# A Minibinder Against a Bacterial AMP-Activated Protein Kinase Glycogen-Binding Domain-Containing Protein

Target sequence: MKKSDSNKKKSVEFRLQAEPGKNIFVAGTFNNWNPIKMKQTDKGGGLYTITFHLPPGSHEYKFVVDDDWQIDSKNPETVQNAFGSMNSIVTL

Starting binder: GVTEVATIKMKVPNANDPEGPLQEKTFRIFLDKEKKTLIAENVELGETAQFTYEQIKDVASGKIKKRGDLTPENAKQLLEVVEENQ

All structures and outcomes described here were predicted by a model, and none came from experiment.

## Contacts with the target's aromatic residues

In the first trial, Phe27Gly together with Lys66Met seemed, in the model, to strongly disfavor complex formation relative to the parent (the best design so far, here the starting binder). The binder's Phe27, on strand 2, had packed against the target's Ala82 and Phe83, and its loop residue Lys66 against the target's Trp69. The variant could not be placed reliably on the target. Losing the ring may have hollowed out the surface that received Phe83, but the two replacements could not be judged separately.

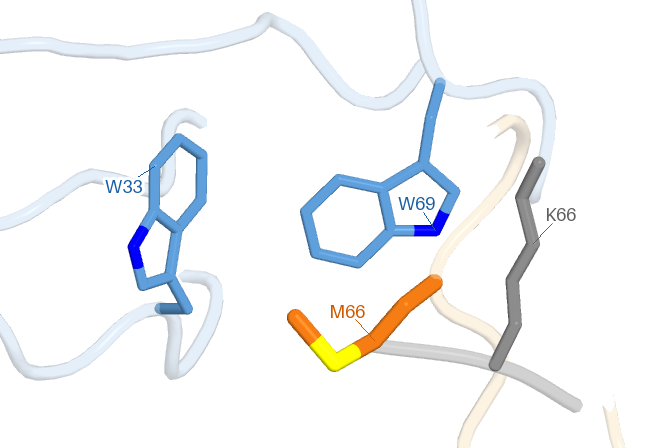
Lys66Met, overlaid on the parent's pose near the target's Trp33 and Trp69, with the old side chain gray, the new one orange and target residues blue. Each close-up shows one of several predicted models, with close polar atoms joined by dashes; some don't hold up in repeat predictions, and the text doesn't count them.

Met10Ala with Leu45Phe was predicted to be highly detrimental to binding. The binder's Met10, on strand 1, had rested on the target's Phe83, and its loop residue Leu45 on the target's Gln80. No dependable pose emerged. Lost nonpolar cover for Phe83 was a plausible cause, although the paired replacement left this unsettled.

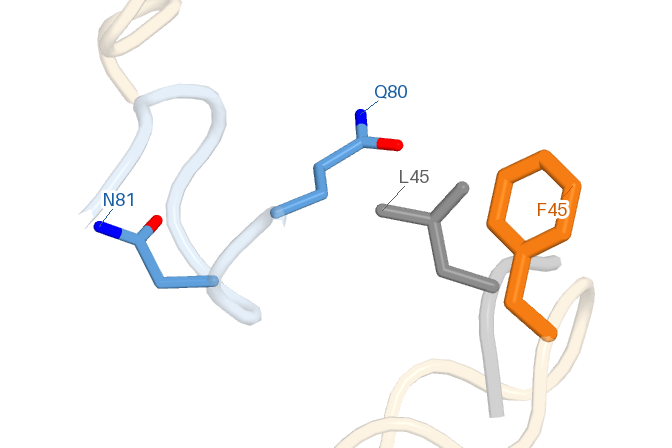
Leu45Phe, overlaid on the parent's pose near the target's Gln80 and Asn81.

Per the model, Phe27Ile alone probably impaired recognition severely. The binder's ring had lain against the target's Ala82 and Phe83, and with isoleucine the pose became uncertain. Hydrophobicity alone was apparently insufficient here, perhaps because a short, β-branched side chain could not fill the same space.

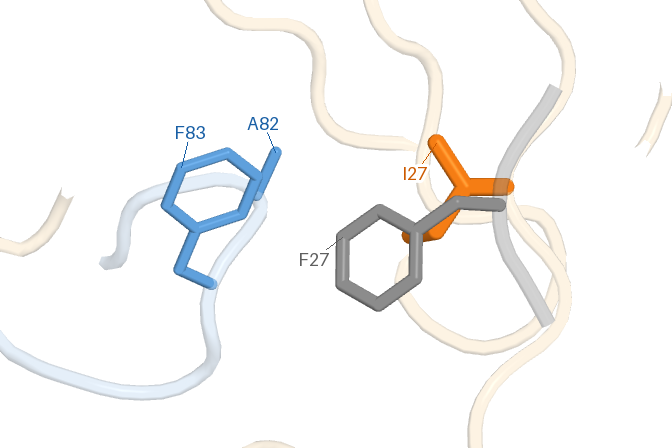
Phe27Ile beside the target's Ala82 and Phe83.

Introducing Glu47Asp brought a decline in predicted binding. The binder's Glu47, on strand 4, had packed against the target's Ala82, whereas the variant had no well-defined pose. Aspartate has one methylene fewer, so it probably offered less nonpolar surface and held its charge closer to this small hydrophobic patch.

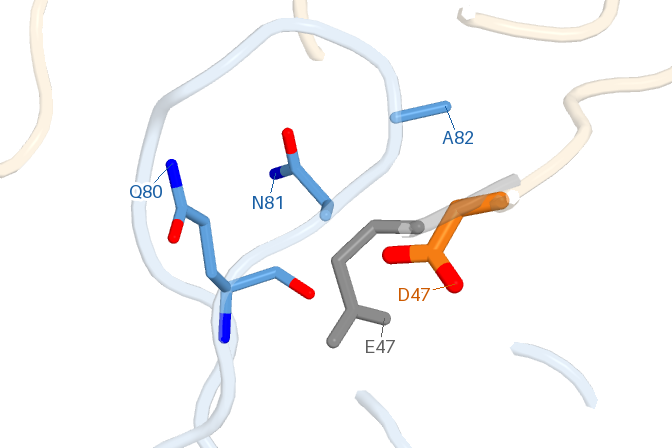
Glu47Asp near the target's Gln80, Asn81 and Ala82.

For the Val12Glu variant, binding was expected to be far weaker than the parent's. The binder's Val12, on strand 1, had packed on the target's Phe83, and the model found no convincing arrangement without it. Burying a carboxylate against a phenyl ring costs hydration and supplies no hydrogen-bonding partner, which likely explained the loss.

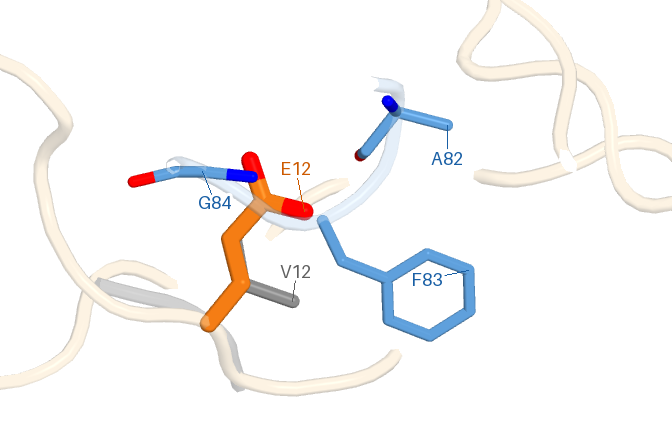
Val12Glu, overlaid on the parent's pose near the target's Ala82, Phe83 and Gly84.

## The target's Gln80–Gly84 segment

Relative to the parent, Glu47Leu seemed to favor formation of the modelled complex. Where the binder's glutamate had packed only on the target's Ala82, leucine also reached Gln80 and Asn81. Taken with the aspartate result, this suggested that the site suited nonpolar bulk better than negative charge. The variant became the parent.

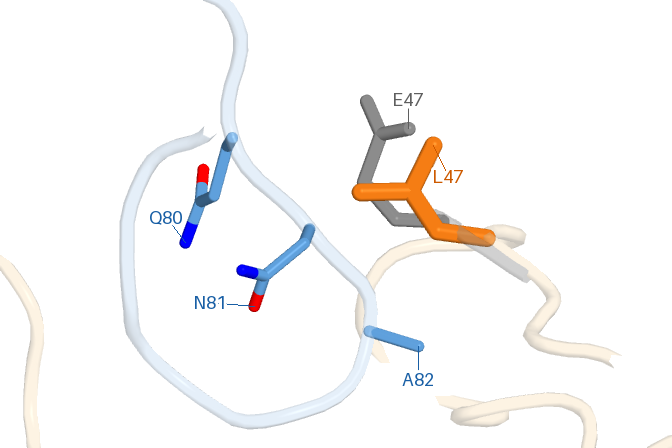
Glu47Leu beside the target's Gln80, Asn81 and Ala82.

Ala15Gly was likely detrimental to binding, according to the prediction. This binder loop position kept its backbone hydrogen bond to the target's Gly84, while the target's Phe83 lost contact with the binder's Phe27 and gained it with Asp69. These shifts gave no clear explanation, though glycine may have made the loop more flexible and costlier to order.

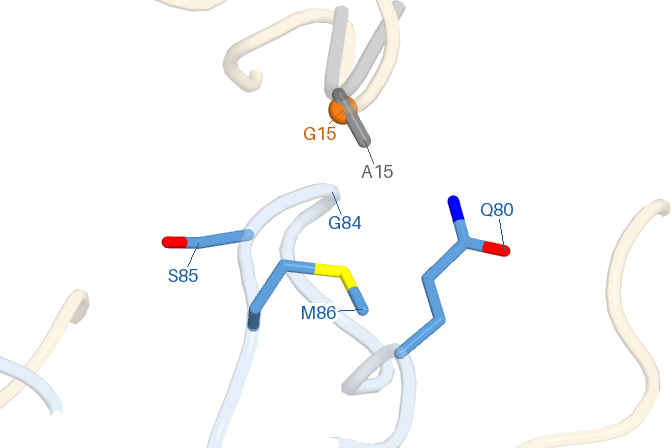
Ala15Gly near the target's Gln80, Gly84, Ser85 and Met86.

## The loop facing the target's Trp69

In the model, Lys66Glu probably impaired recognition. The binder's lysine had only grazed the target's Trp69 in this parent. Glutamate made a backbone hydrogen bond to that residue, and the binder's Asp69 came to pack on the target's Phe83. However, the new carboxylate lay close to the target's Asp68, and repulsion presumably outweighed those gains.

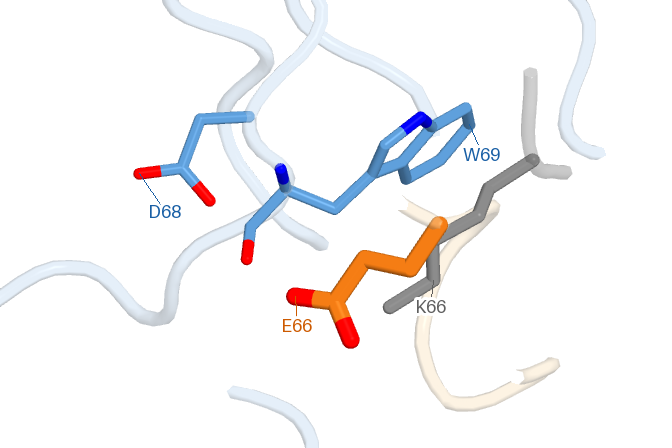
Lys66Glu near the target's Asp68 and Trp69.

Introducing Arg67Val gave an improvement in predicted binding. The binder's arginine had packed on the target's Trp33, while valine only brushed Trp33 and Trp69. The contacts alone did not account for the gain, but a compact nonpolar group may have been easier to accommodate beside the indole rings than a long, charged one. This variant became the parent.

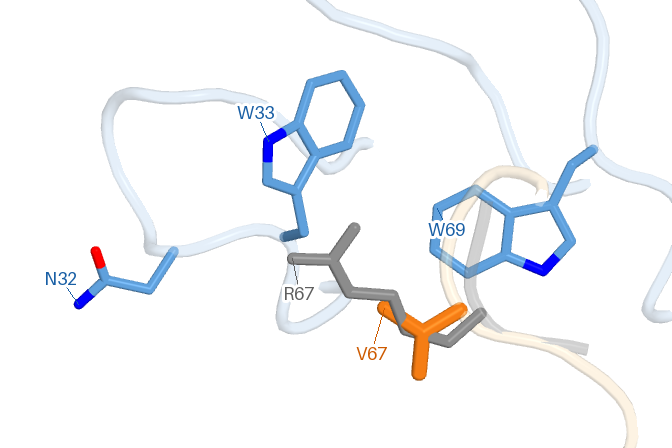
Arg67Val near the target's Asn32, Trp33 and Trp69.

For Val67Ile, binding was expected to be on par with the parent's. Isoleucine packed on the target's Trp69 where valine had merely brushed it, and the binder's Lys66 gained a backbone hydrogen bond to the same residue. Meanwhile the binder's Ala40 lost its contact with the target's Phe83. These effects may have cancelled, and valine was retained.

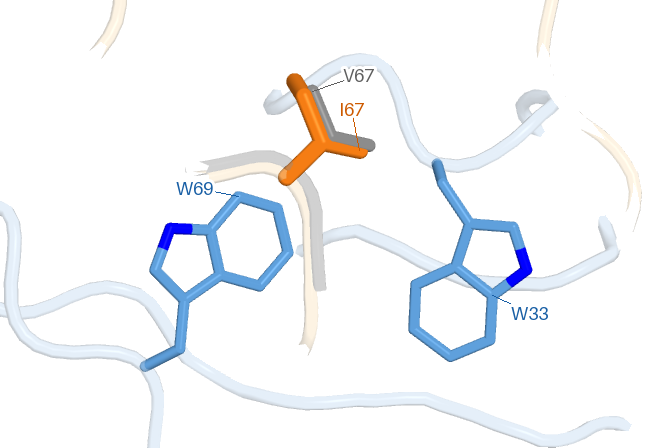
Val67Ile near the target's Trp33 and Trp69.

## The rim around the target's Phe83

Pro13Ser with Leu45Ala seemed to leave predicted complex formation essentially unaffected. The binder's loop residue Pro13 had lightly touched the target's Phe83 and Gly84; serine formed a backbone hydrogen bond with the first and packed on the second. Alanine, however, kept little of leucine's contact with the target's Gln80. On the binder, Phe27 shifted from Phe83 to Ala82, Ala40 left Phe83, and Asp69 met it. Gains and losses possibly balanced, and the parent stayed.

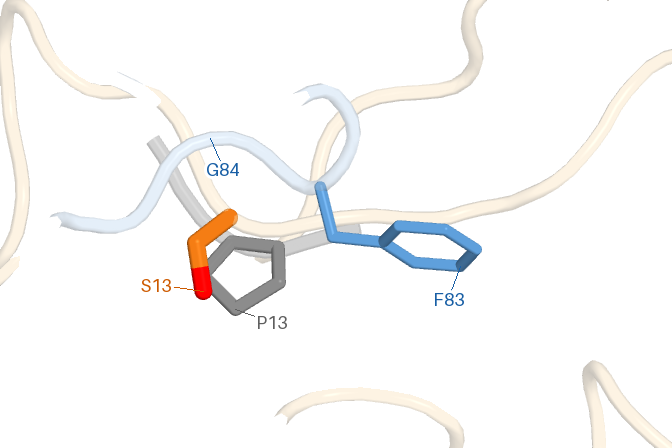
Pro13Ser beside the target's Phe83 and Gly84.

Pro13Glu with Val67Leu was predicted to be beneficial for binding. Leucine packed on the target's Trp69 more fully than valine had, while glutamate only skimmed the target's Phe83. The binder's Asp69 gained packing on Phe83, but its Met10 and Phe27 lost theirs, and its Ala15 lost the hydrogen bond to the target's Gly84. Leucine's shape may have suited the indole, yet isoleucine had also packed there without benefit, and neither replacement was tested alone. Both were carried into the new parent.

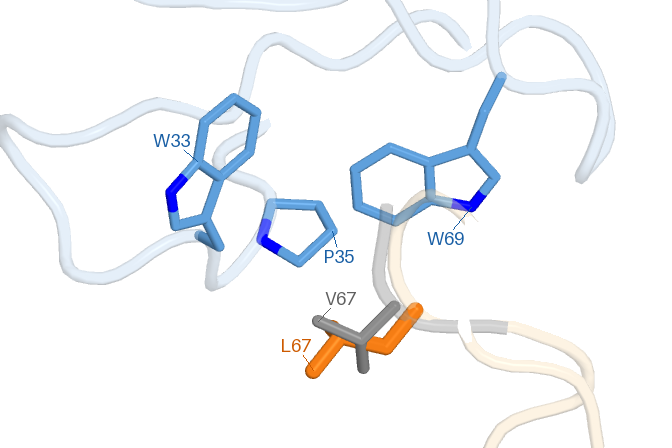
Val67Leu near the target's Trp33, Pro35 and Trp69.

Per the model, Phe27Met probably left recognition intact. In this parent the binder's Phe27 made only glancing contact with the target's Ala82, as did methionine, while the binder's Met10 and Leu70 came to pack on the target's Phe83. Methionine's length and flexibility may have succeeded where isoleucine had not, or the position may have mattered less in this background. Phenylalanine was kept.

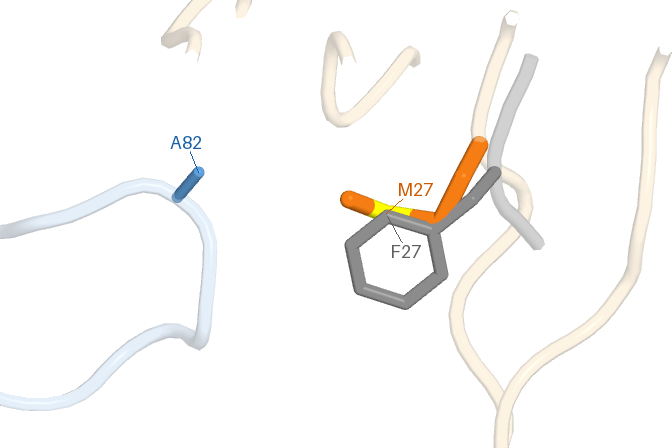
Phe27Met near the target's Ala82.

Introducing Leu45Tyr produced no appreciable shift in predicted binding. Tyrosine preserved the binder's packing on the target's Gln80 and extended it to Gly84. The extra contact apparently added little at what seemed a permissive position, and leucine remained.

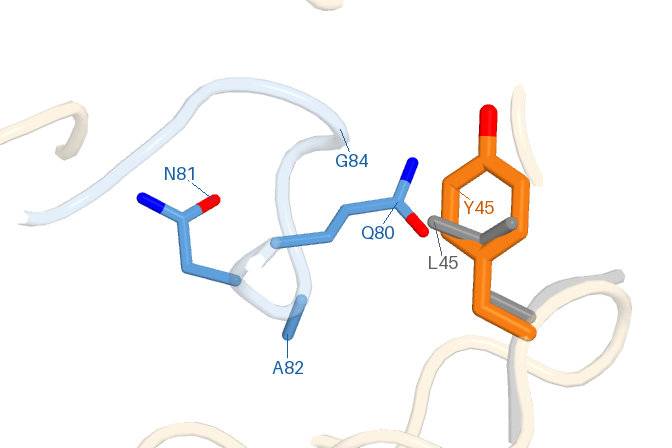
Leu45Tyr near the target's Gln80, Asn81, Ala82 and Gly84.

## The target's Asn81 and the surrounding surface

For the Gly68Trp variant, binding was expected to be much weaker than the parent's. The binder's loop glycine had scarcely met the target's Trp69. Tryptophan packed on the target's Trp33, Trp69, Asn81, Phe83 and Asn87 and hydrogen-bonded to Asn87, but the salt bridge from the binder's Lys65 to the target's Asp67 disappeared. The indole probably crowded the site, or the loop needed a backbone conformation that glycine adopts more easily.

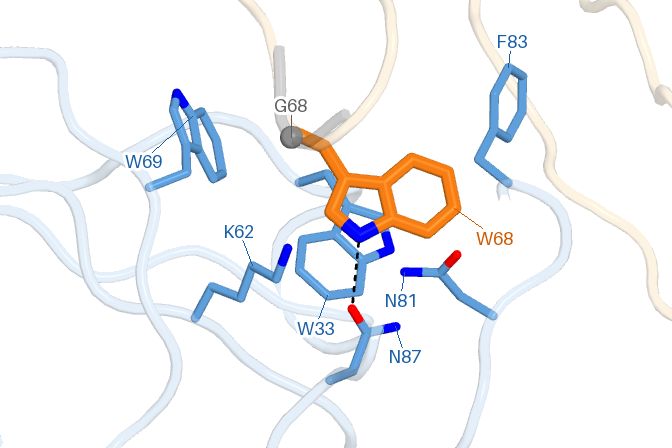
Gly68Trp among the target's Trp33, Lys62, Trp69, Asn81, Phe83 and Asn87.

Relative to the parent, Leu45Val with Lys65Gln seemed to disfavor the modelled complex. Valine retained only slight contact with the target's Gln80. Glutamine gave up the binder loop's salt bridge to the target's Asp67 and found no lasting partner, although the binder's Met10 and Ala49 gained packing on the target's Phe83. Since position 45 had tolerated tyrosine and, in a paired trial, alanine, the lost ion pair was the likelier cause, though it was not isolated.

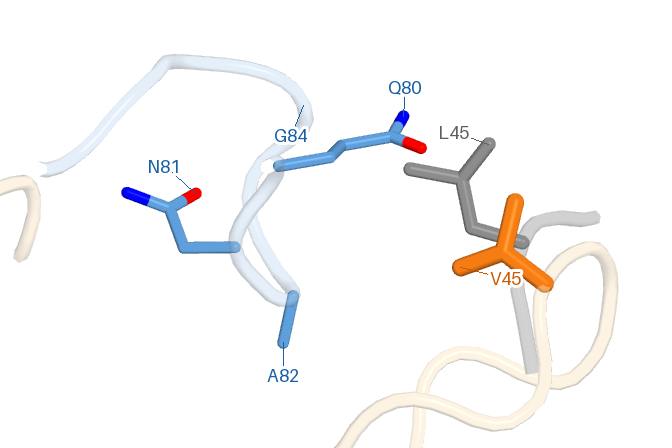
Leu45Val near the target's Gln80, Asn81, Ala82 and Gly84.

Ala49Tyr was predicted to be strongly detrimental to binding. The binder's alanine, on strand 4, had lightly contacted the target's Ala82 and Phe83. Tyrosine packed on both, reached the target's Trp33 and Asn81, and hydrogen-bonded to Asn81 and Asn87. The added contacts did not explain the decline; plausibly the ring intruded on space that the target needed to seat closely.

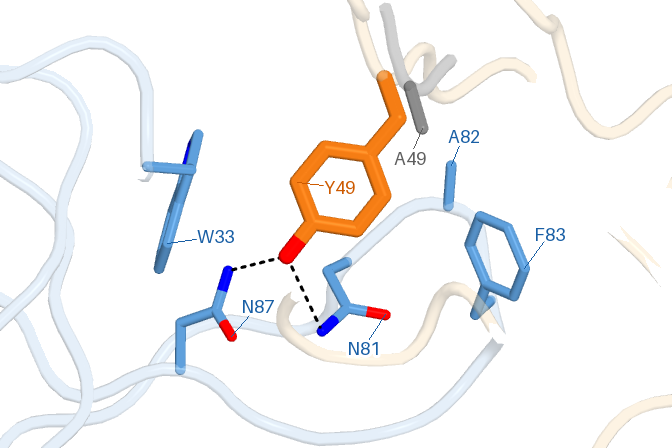
Ala49Tyr among the target's Trp33, Asn81, Ala82, Phe83 and Asn87.

## The assembled interface

The best design carried Pro13Glu, Glu47Leu and Arg67Leu, the last reached by way of valine. It was predicted to bind far better than the starting binder, with a confidently modelled interface.

Final binder: GVTEVATIKMKVENANDPEGPLQEKTFRIFLDKEKKTLIAENVELGLTAQFTYEQIKDVASGKIKKLGDLTPENAKQLLEVVEENQ

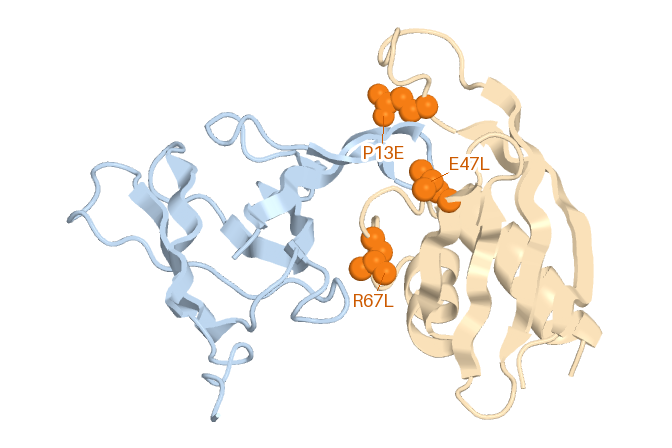
The final complex, with the target pale blue, the binder pale orange and side chains that differed from the start shown as orange spheres.

The predictions favored a nonpolar seat for the target's Phe83, formed by the binder's Val12 and Phe51. Beside it, they favored leucine at binder position 47 against the target's Gln80, Asn81 and Ala82, and an aliphatic residue at position 67 beside the target's Trp69, on which the binder's Lys66 also packed. Position 45 accepted leucine or tyrosine against Gln80, and position 27 accepted phenylalanine or, in the final background, methionine.

Polar contacts framed this packing. The binder's Lys65 paired with the target's Asp67, and its Asp69 paired with the target's Lys62 while hydrogen-bonding to Asn81 and Ser85. The binder's Asn42 bonded to the backbone of the target's Ala82, and its Gln55 to Asn32 and Asn34. Of these, only Lys65 was varied.

The predictions disfavored acidic side chains at binder positions 12, 47 and 66, glycine at 15 and, in the starting background, isoleucine at 27. They strongly favored keeping Ala49 and Gly68 over the large aromatics tried there, which added contacts yet gave much weaker predicted binding.